# Side-chain replacements in a minibinder against a Cryobacterium phosphohydrolase

The target is a phosphohydrolase from Cryobacterium.

Target sequence: MNTLSLTHFSQRGQRQGDDSHSSLLLADALRFARTACAGKRDEAGEAAIEHPLRVMAALAREDEKVVALLHDTCASSGPGLAGLRGFVPNRLLMAVTALGHGFEETDEISFRFLLADPIALAVKLACVGDLTDPGRLARLDPFTRRRREIAGAAAARGLGTTLDAIRTPFATP

Starting binder sequence: MDDDEELDRSEEYLADFLEVLLEAAEDTGDEDSIERLETLLRELENGSGDIEDILEAAAEMYRDFMESDD

Predicted starting complex, target first:
């Protein structure tokens, strides 16, 4: 009943005593995210999987990448977090849970947990940067664009930074 | 008025977070943390605890987990 496909994936290529658990976890997280996003589109009509892929690509650490792939899968109803419990290490599951209110619904409770978790914090900053990217905002209708800008500015303030700082994560010449 | 509306989304979020903390405490065998987290969850569900006190306890335990994970 809650025997999830990710658990089956983890068992298919069993390598007893393997120390490469983070590499297998990243691959399993990617498959989970693709399945969860299948057939869904965002407000700009882009495939829903593209946001978590871009957030993952913006982060350097594999634990951050895993959380980035999974952070949207716990957003709404159903088996999101339940699907992760038997598969994802508790440390990373905590980060996904800290991100669980979503971009526009982050509140004081969420900020306390985000600021305490460097993985969740890094993922949240990259998420805000992706959702408020000027090129992507330009593709949205003016009302949705304004809503995202307001939510992004509020998130940046709660995290002790600014949208400008977030939007230039690669300050290379 | 719906009684579940008084257990709003912030309380659901806090409950989810406490459950994940409890699972982490069980993995380490920290019996004091397990008992404390189970108590906090019951207080939240019953409405008998102050939500701000429960939040502060959860945040402290989360911070302690982050420091001890090294």
């Amino acid at each position: 009943m809650n025997t999830l496909s990710l658990t089956h994936f983890s068992q298919r290529g069993q390598r007893q005593g393997d120390d490469s658990h983070s590499s297998l976890l990243l691959a399993d997280a990617l498959r989970f995210a693709r399945t969860a996003c299948a057939g869904k589109r965002d407000e700009a009509g882009e495939a829903a999987i593209e946001h978590p892929l871009r957030v993952m690509a913006a982060l350097a650490r594999e634990d951050e990448k895993v959380v980035a792939l999974l952070h949207d899968t716990c957003a709404s109803s159903g088996p999101g977090l339940a699907g992760l419990r038997g598969f994802v290490p508790n440390r990373l599951l905590m980060a996904v849970t800290a991100l669980g209110h979503g971009f526009e619904e982050t509140d004081e409770i969420s900020f306390r947990f985000l600021l305490a978790d460097p993985i969740a914090l890094a993922v949240k900053l990259a998420c805000v940067g992706d959702l408020t990217d000027p090129g992507r905002l330009a593709r949205l209708d003016p009302f949705t664009r304004r809503r995202r800008e307001i939510a992004g500015a509020a998130a940046a303030r709660g995290l002790g930074t600014t949208l400008d700082a977030i939007r230039t994560p690669f300050a290379t010449p | 008025m719906d009684d579940d509306e008084e257990l709003d989304r912030s309380e659901e979020y806090l409950a989810d977070f406490l459950e994940v903390l409890l699972e982490a405490a069980e993995d380490t065998g920290d019996e004091d943390s397990i008992e404390r987290l189970e108590t906090l969850l019951r207080e939240l569900e019953n409405g008998s605890g102050d939500i701000e006190d429960i939040l502060e306890a959860a945040a402290e335990m989360y911070r302690d987990f982050m420091e001890s994970d090294d």

All structures and effects on binding described here are computed predictions, not measurements.

## Helices 1 and 3 around target Phe113

The first variant changes binder Tyr13 to Phe in helix 1 and Leu55 to Met in helix 3. Both original residues touch target Ile109 and Phe113, and Tyr13 hydrogen-bonds to the target's Ala98 backbone. In the model, the pair appears to leave binding no better or worse, so the starting design remains the running best. Phe13 keeps most ring contacts without the hydrogen bond, and Met55 touches only Ile109, suggesting that the hydroxyl is dispensable here.

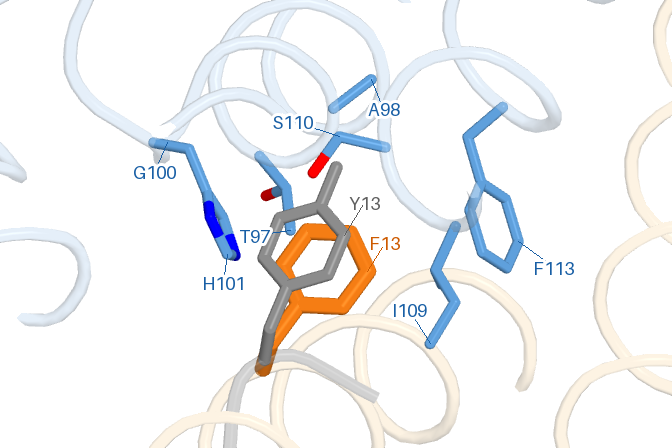
Binder Tyr13 to Phe, with the old side chain gray, the new one orange, and target residues including Ala98, Ile109 and Phe113 blue. Here and below, any dashes link polar atoms that lie close in one sampled model; the text follows the consensus of the predictions, so the two can differ.

Binder Glu6 to Lys reverses a helix 1 charge that has no stable partner on the target. Predicted binding holds steady. The lysine finds no partner either, probably because it lies outside the interface.

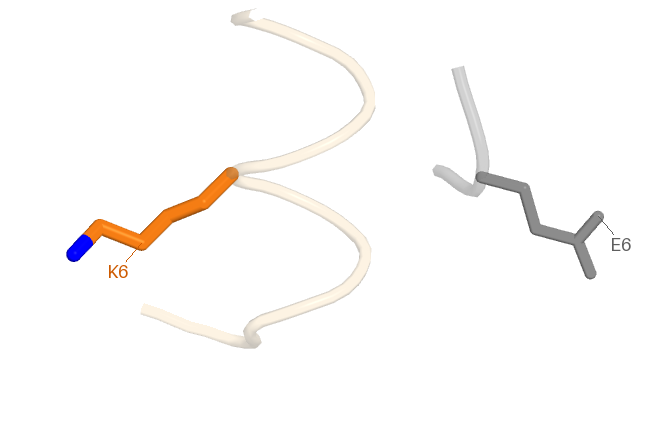
Binder Glu6 to Lys, with the old binder laid onto the new pose and no target residue close enough to draw.

Binder Phe17 to Trp and Ala58 to Lys alter two residues that meet target Phe113, with Phe17 also touching target Thr97 and Ala98. Together they are expected to lower affinity. The binder cannot be placed reliably, so crowding by the larger side chains is only a possible explanation.

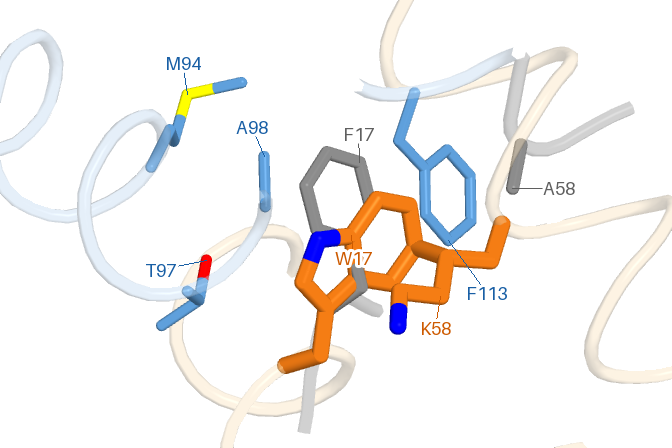
Binder Phe17 to Trp and Ala58 to Lys, with target Met94, Thr97, Ala98 and Phe113.

Binder Leu55 to Ile reshapes a side chain lying against target Ile109, Arg112 and Phe113. The modelled complex seems just as tightly bound. Isoleucine gives up only the Phe113 contact, which appears unnecessary at this position.

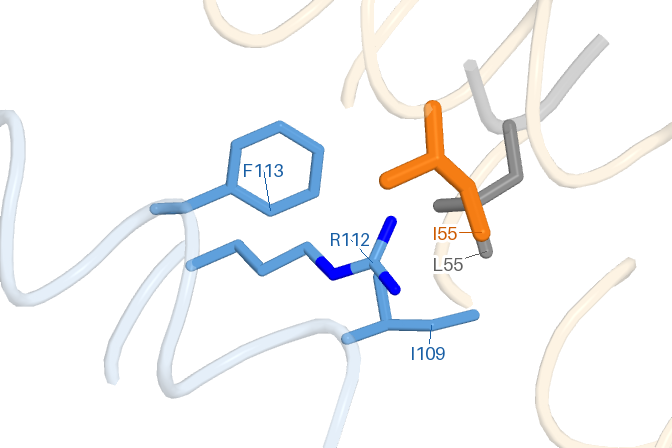
Binder Leu55 to Ile, with target Ile109, Arg112 and Phe113.

## Helix 3 along target Arg112 to Asp117

The next variant changes binder Tyr62 to Phe and Met66 to Leu. Tyr62 rests against target Met94, Phe113 and Ala116 and hydrogen-bonds to target Asp117, which Met66 also touches. In the model, the pair appears to improve binding, and it becomes the running best. Phe62 keeps the ring contacts without the hydrogen bond, while Leu66 meets target Arg91. Better nonpolar packing may be responsible, but neither replacement is tested alone.

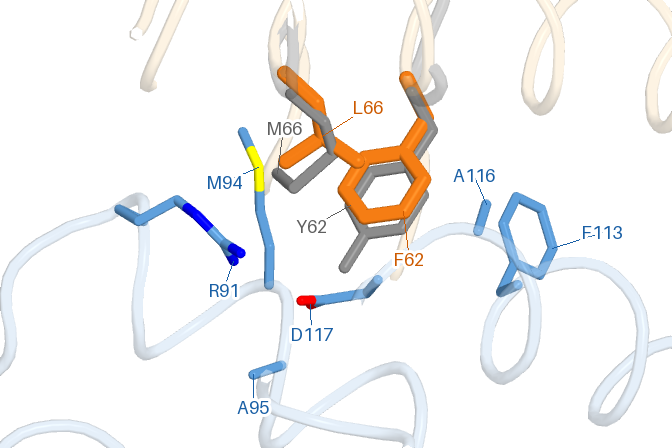
Binder Tyr62 to Phe and Met66 to Leu, with target Arg91, Met94, Phe113, Ala116 and Asp117.

Binder Glu56 to Tyr and Phe62 to Arg replace a residue now grazing target Arg112 and the ring beside target Met94 and Phe113. Predicted binding weakens sharply. No dependable arrangement emerges, although placing a charge on that largely nonpolar patch is plausibly costly.

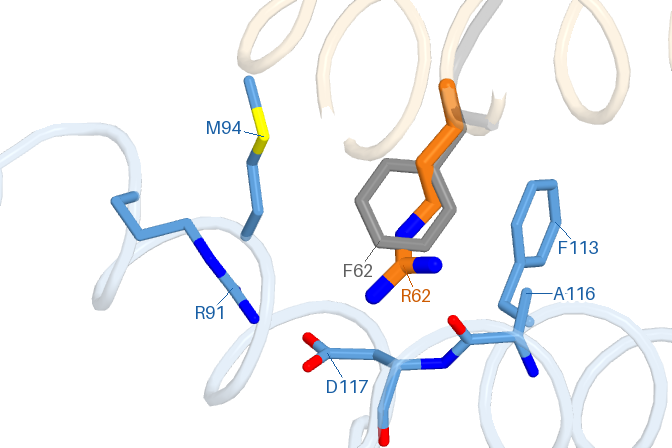
Binder Phe62 to Arg, laid onto the earlier design's pose, with target Met94, Phe113, Ala116 and Asp117.

Binder Glu56 to Trp changes only the residue grazing target Arg112. It is expected to lower affinity. The binder's placement is again uncertain, so contacts cannot explain the loss, but a bulky ring may be unsuitable here.

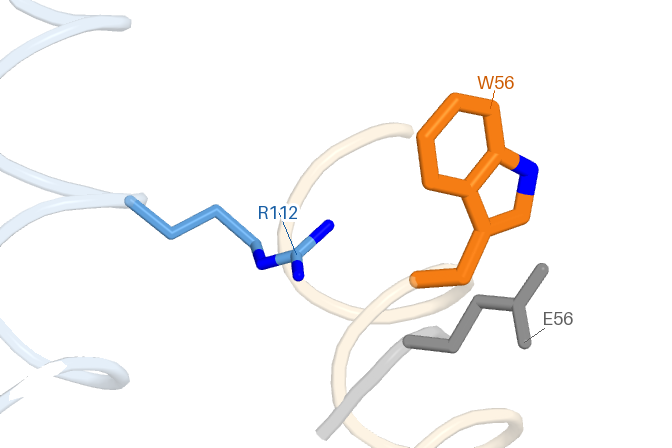
Binder Glu56 to Trp, with target Arg112.

## Helix 1 along target Asn90 to Ala98

Binder Phe17 to Tyr and Leu66 to Ala modify the ring against target Thr97, Ala98 and Phe113 and shorten the side chain against target Arg91. The modelled complex seems more loosely bound. Tyr17 keeps the same neighbours, but Ala66 scarcely reaches Arg91, and binder Tyr13 loses its hold on target Ala98 and Ile109. Either replacement could contribute.

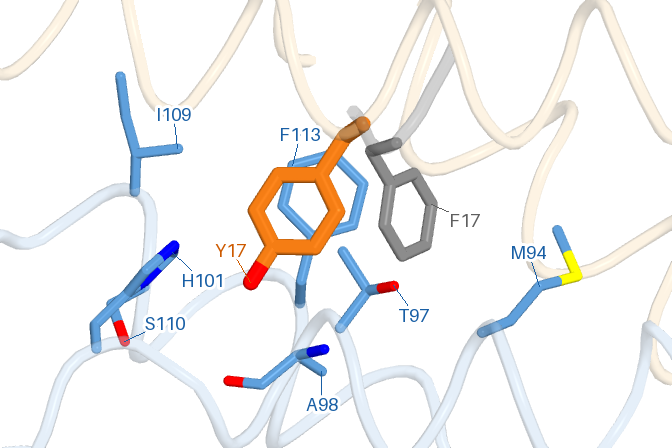
Binder Phe17 to Tyr, with target Thr97, Ala98, Ile109 and Phe113.

Binder Arg9 to Asn and Phe17 to Ser replace a residue brushing target His101 and the same ring beside target Phe113. In the model, the pair appears to leave the binder worse at binding. The new contacts are uncertain, but a small, polar serine probably cannot cover the surface that the ring does.

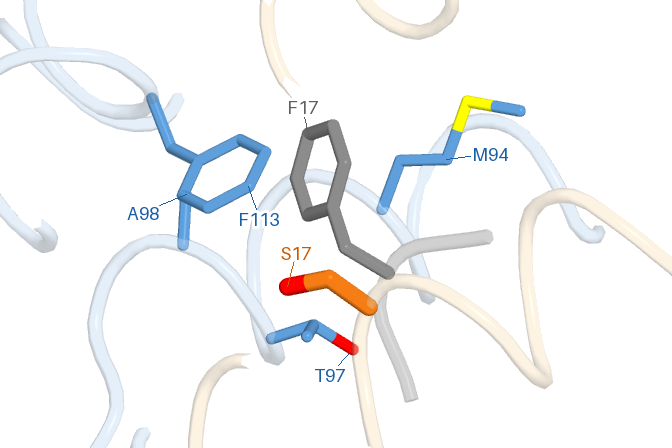
Binder Phe17 to Ser, with target Met94, Thr97, Ala98 and Phe113.

Binder Val20 to Thr exchanges a methyl group for a hydroxyl in a side chain touching target Leu93 and Met94. Predicted binding improves greatly, and this variant becomes the running best. Thr20 retains both contacts and adds a hydrogen bond to target Thr97. The likely advantage is that threonine preserves valine's branched shape while pairing with a nearby polar group.

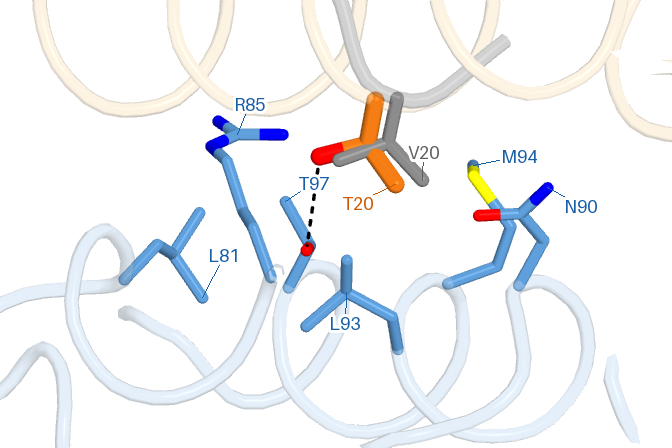
Binder Val20 to Thr, with target Leu93, Met94 and Thr97.

Binder Ala24 to Val enlarges a residue touching target Asn90, while Glu56 to Ala removes a carboxylate that forms a salt bridge with target Arg112 in the running best. The pair is expected to leave affinity intact and is not carried forward. Val24 additionally reaches target Met94, but the salt bridge is gone, and binder Phe17 and Phe65 lose target Met94 and Arg91, respectively. These changes may be minor or may cancel.

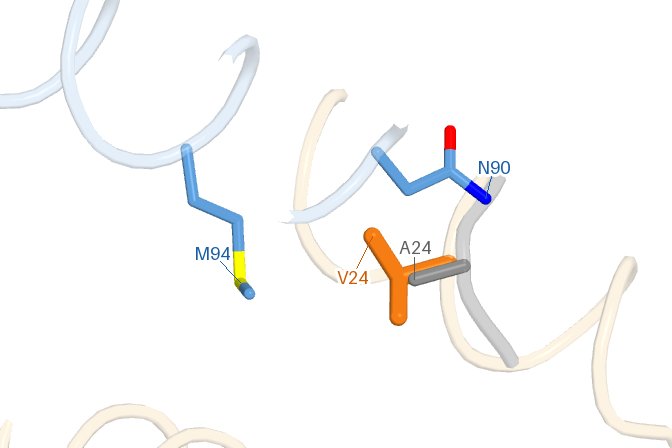
Binder Ala24 to Val, with target Asn90 and Met94.

Binder Phe17 to Tyr now comes alone, at a ring touching target Met94, Thr97, Ala98 and Phe113. The modelled complex seems much more loosely bound. Tyr17 keeps those contacts, but binder Arg9 loses a salt bridge to target Glu105, and binder Tyr13 loses target Gly100 and Phe113. Accommodating the hydroxyl may displace the neighbouring turns of helix 1.

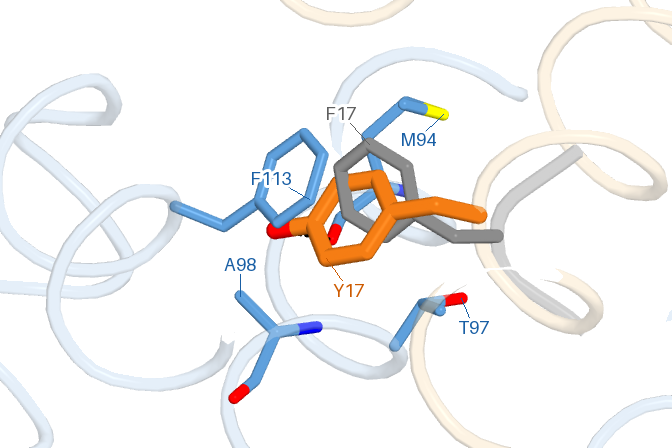
Binder Phe17 to Tyr, with target Met94, Thr97, Ala98 and Phe113.

## The target's Gly100 to Asp107 loop and Arg85 edge

Binder Tyr13 to Arg and Glu23 to Leu replace the ring against target Ala98, Ile109 and Phe113 and the salt-bridge partner of target Arg85. In the model, binding appears far worse. Arg13 forms hydrogen bonds and a salt bridge to target Glu105 but abandons those nonpolar contacts, while Leu23 touches Arg85 without pairing charges. The new polar links apparently fail to offset the losses.

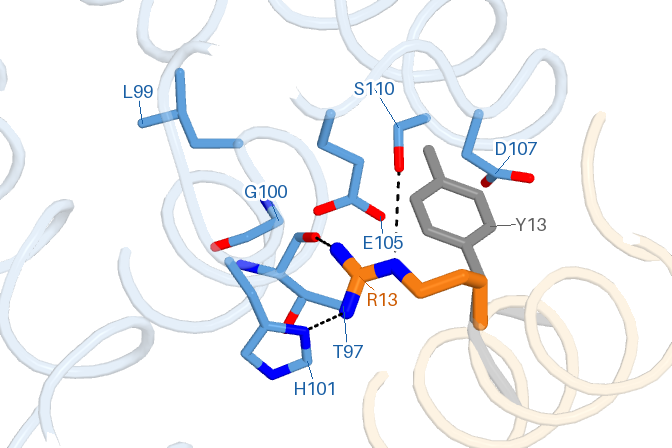
Binder Tyr13 to Arg, with the old binder laid onto the new pose, beside target Thr97, His101, Glu105 and Ser110.

Binder Arg9 to Phe replaces the helix 1 residue that forms a salt bridge with target Glu105. Computed binding holds steady. The ring lies against target His101, Glu105 and Asp107, perhaps compensating for the lost charge pair.

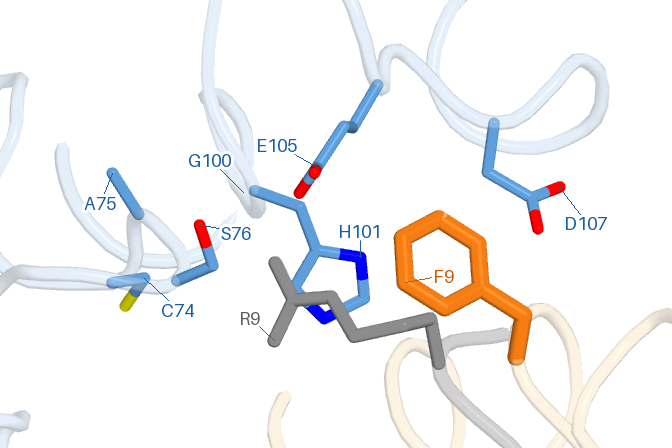
Binder Arg9 to Phe, with target His101, Glu105 and Asp107.

Binder Tyr13 to Phe and Phe62 to Gly alter two rings that touch target Phe113. The pair is expected to lower affinity. Phe13 loses the bond to the target's Ala98 backbone, Gly62 makes no lasting contact, and binder Ser10 and Phe17 lose target Asp107 and Ala98, respectively. Because Phe13 is tolerated in the first variant, the missing ring and glycine's poor helix propensity at position 62 are the likelier causes.

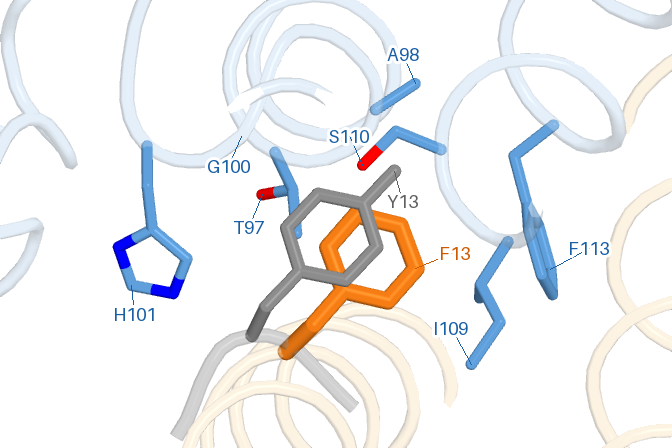
Binder Tyr13 to Phe, with target Ala98, Ile109 and Phe113.

Binder Glu23 to Tyr replaces the salt-bridge partner of target Arg85, and Asp70 to Gln changes the terminal residue, which has no stable target contact. The modelled complex seems more tightly bound, and both replacements enter the running best. Tyr23 hydrogen-bonds to the Arg85 backbone and lies along target Arg85, Asn90 and Leu93, while Gln70 remains free. This broader contact suggests that Tyr23 contributes more, although no variant isolates it.

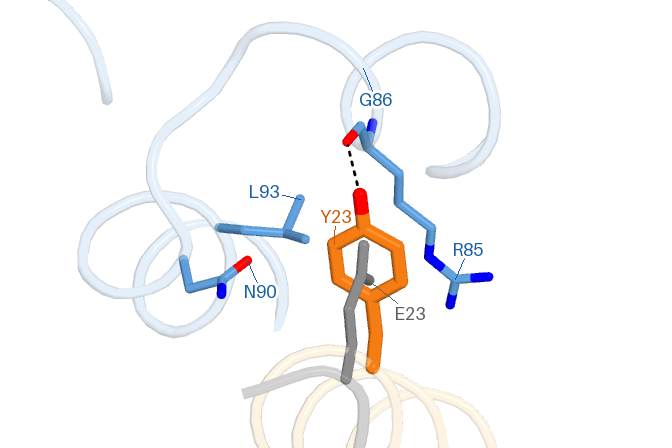
Binder Glu23 to Tyr, with target Arg85, Gly86, Asn90 and Leu93.

Binder Ser10 to Gln lengthens a helix 1 residue that hydrogen-bonds to target Asp107. In the model, binding appears no better or worse. Gln10 instead touches target Ile109, binder Glu12 reaches target His101, and binder Glu56 loses its salt bridge to target Arg112. The gains and losses may balance.

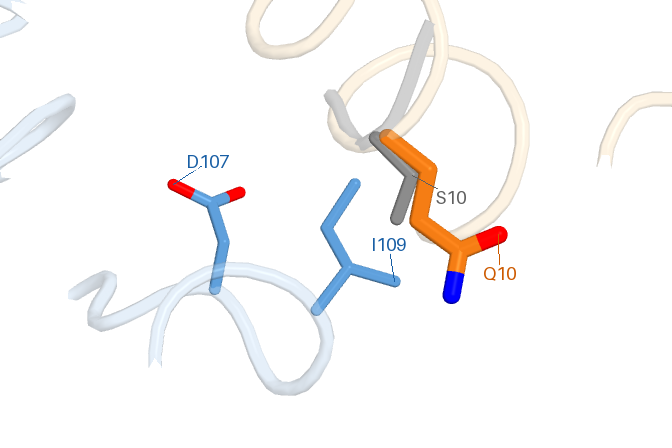
Binder Ser10 to Gln, with target Asp107 and Ile109.

Binder Tyr13 to Glu and Leu55 to Ala replace two side chains that cover target Ile109 and Phe113. Predicted binding weakens. Glu13 hydrogen-bonds to the target's His101 backbone but sits near the like charge of target Glu105, and Ala55 retains only Ile109. Repulsion and reduced packing probably outweigh the new contacts made by binder Leu14 and Glu52.

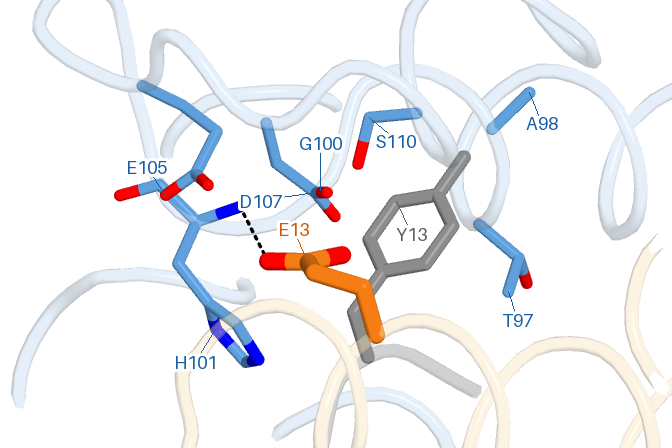
Binder Tyr13 to Glu, with target Gly100, His101 and Glu105.

## The whole interface

The best design overall carries Val20 to Thr, Glu23 to Tyr, Tyr62 to Phe, Met66 to Leu and Asp70 to Gln. It is predicted to bind far better than the starting design, and its interface is modelled with confidence.

Final binder sequence: MDDDEELDRSEEYLADFLETLLYAAEDTGDEDSIERLETLLRELENGSGDIEDILEAAAEMFRDFLESDQ

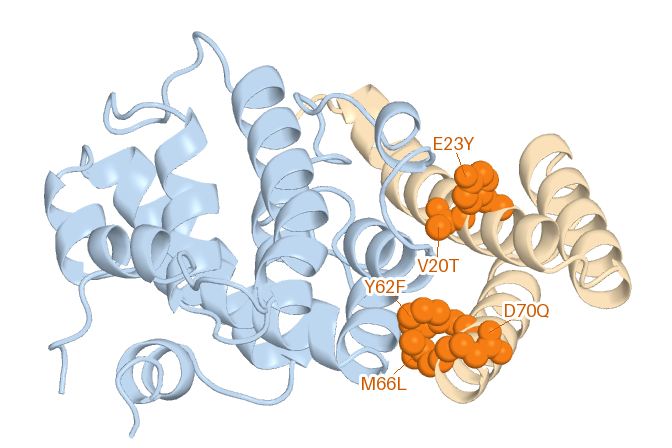
The final complex, with the target pale blue, the binder pale orange and side chains that differ from the start as orange spheres.

The predictions favor aromatic rings at binder positions 13, 17 and 62, covering the target surface formed by Met94, Ala98, Ile109 and Phe113. Position 17 does best with Phe, position 13 appears to accept Tyr or Phe, and Phe62 is favored together with Leu66. Beside this core, the preferred side chains combine packing with a hydrogen bond: binder Thr20 with target Thr97, the clearest single gain, and probably binder Tyr23 with the target's Arg85 backbone.

Binder positions 6, 9, 10, 24 and 55 tolerate some change, and individual salt bridges seem dispensable. The predictions disfavor Tyr at position 17 and Trp at position 56. Judging from paired replacements, they also disfavor charged residues at positions 13, 58 and 62, and very small residues in place of the core rings.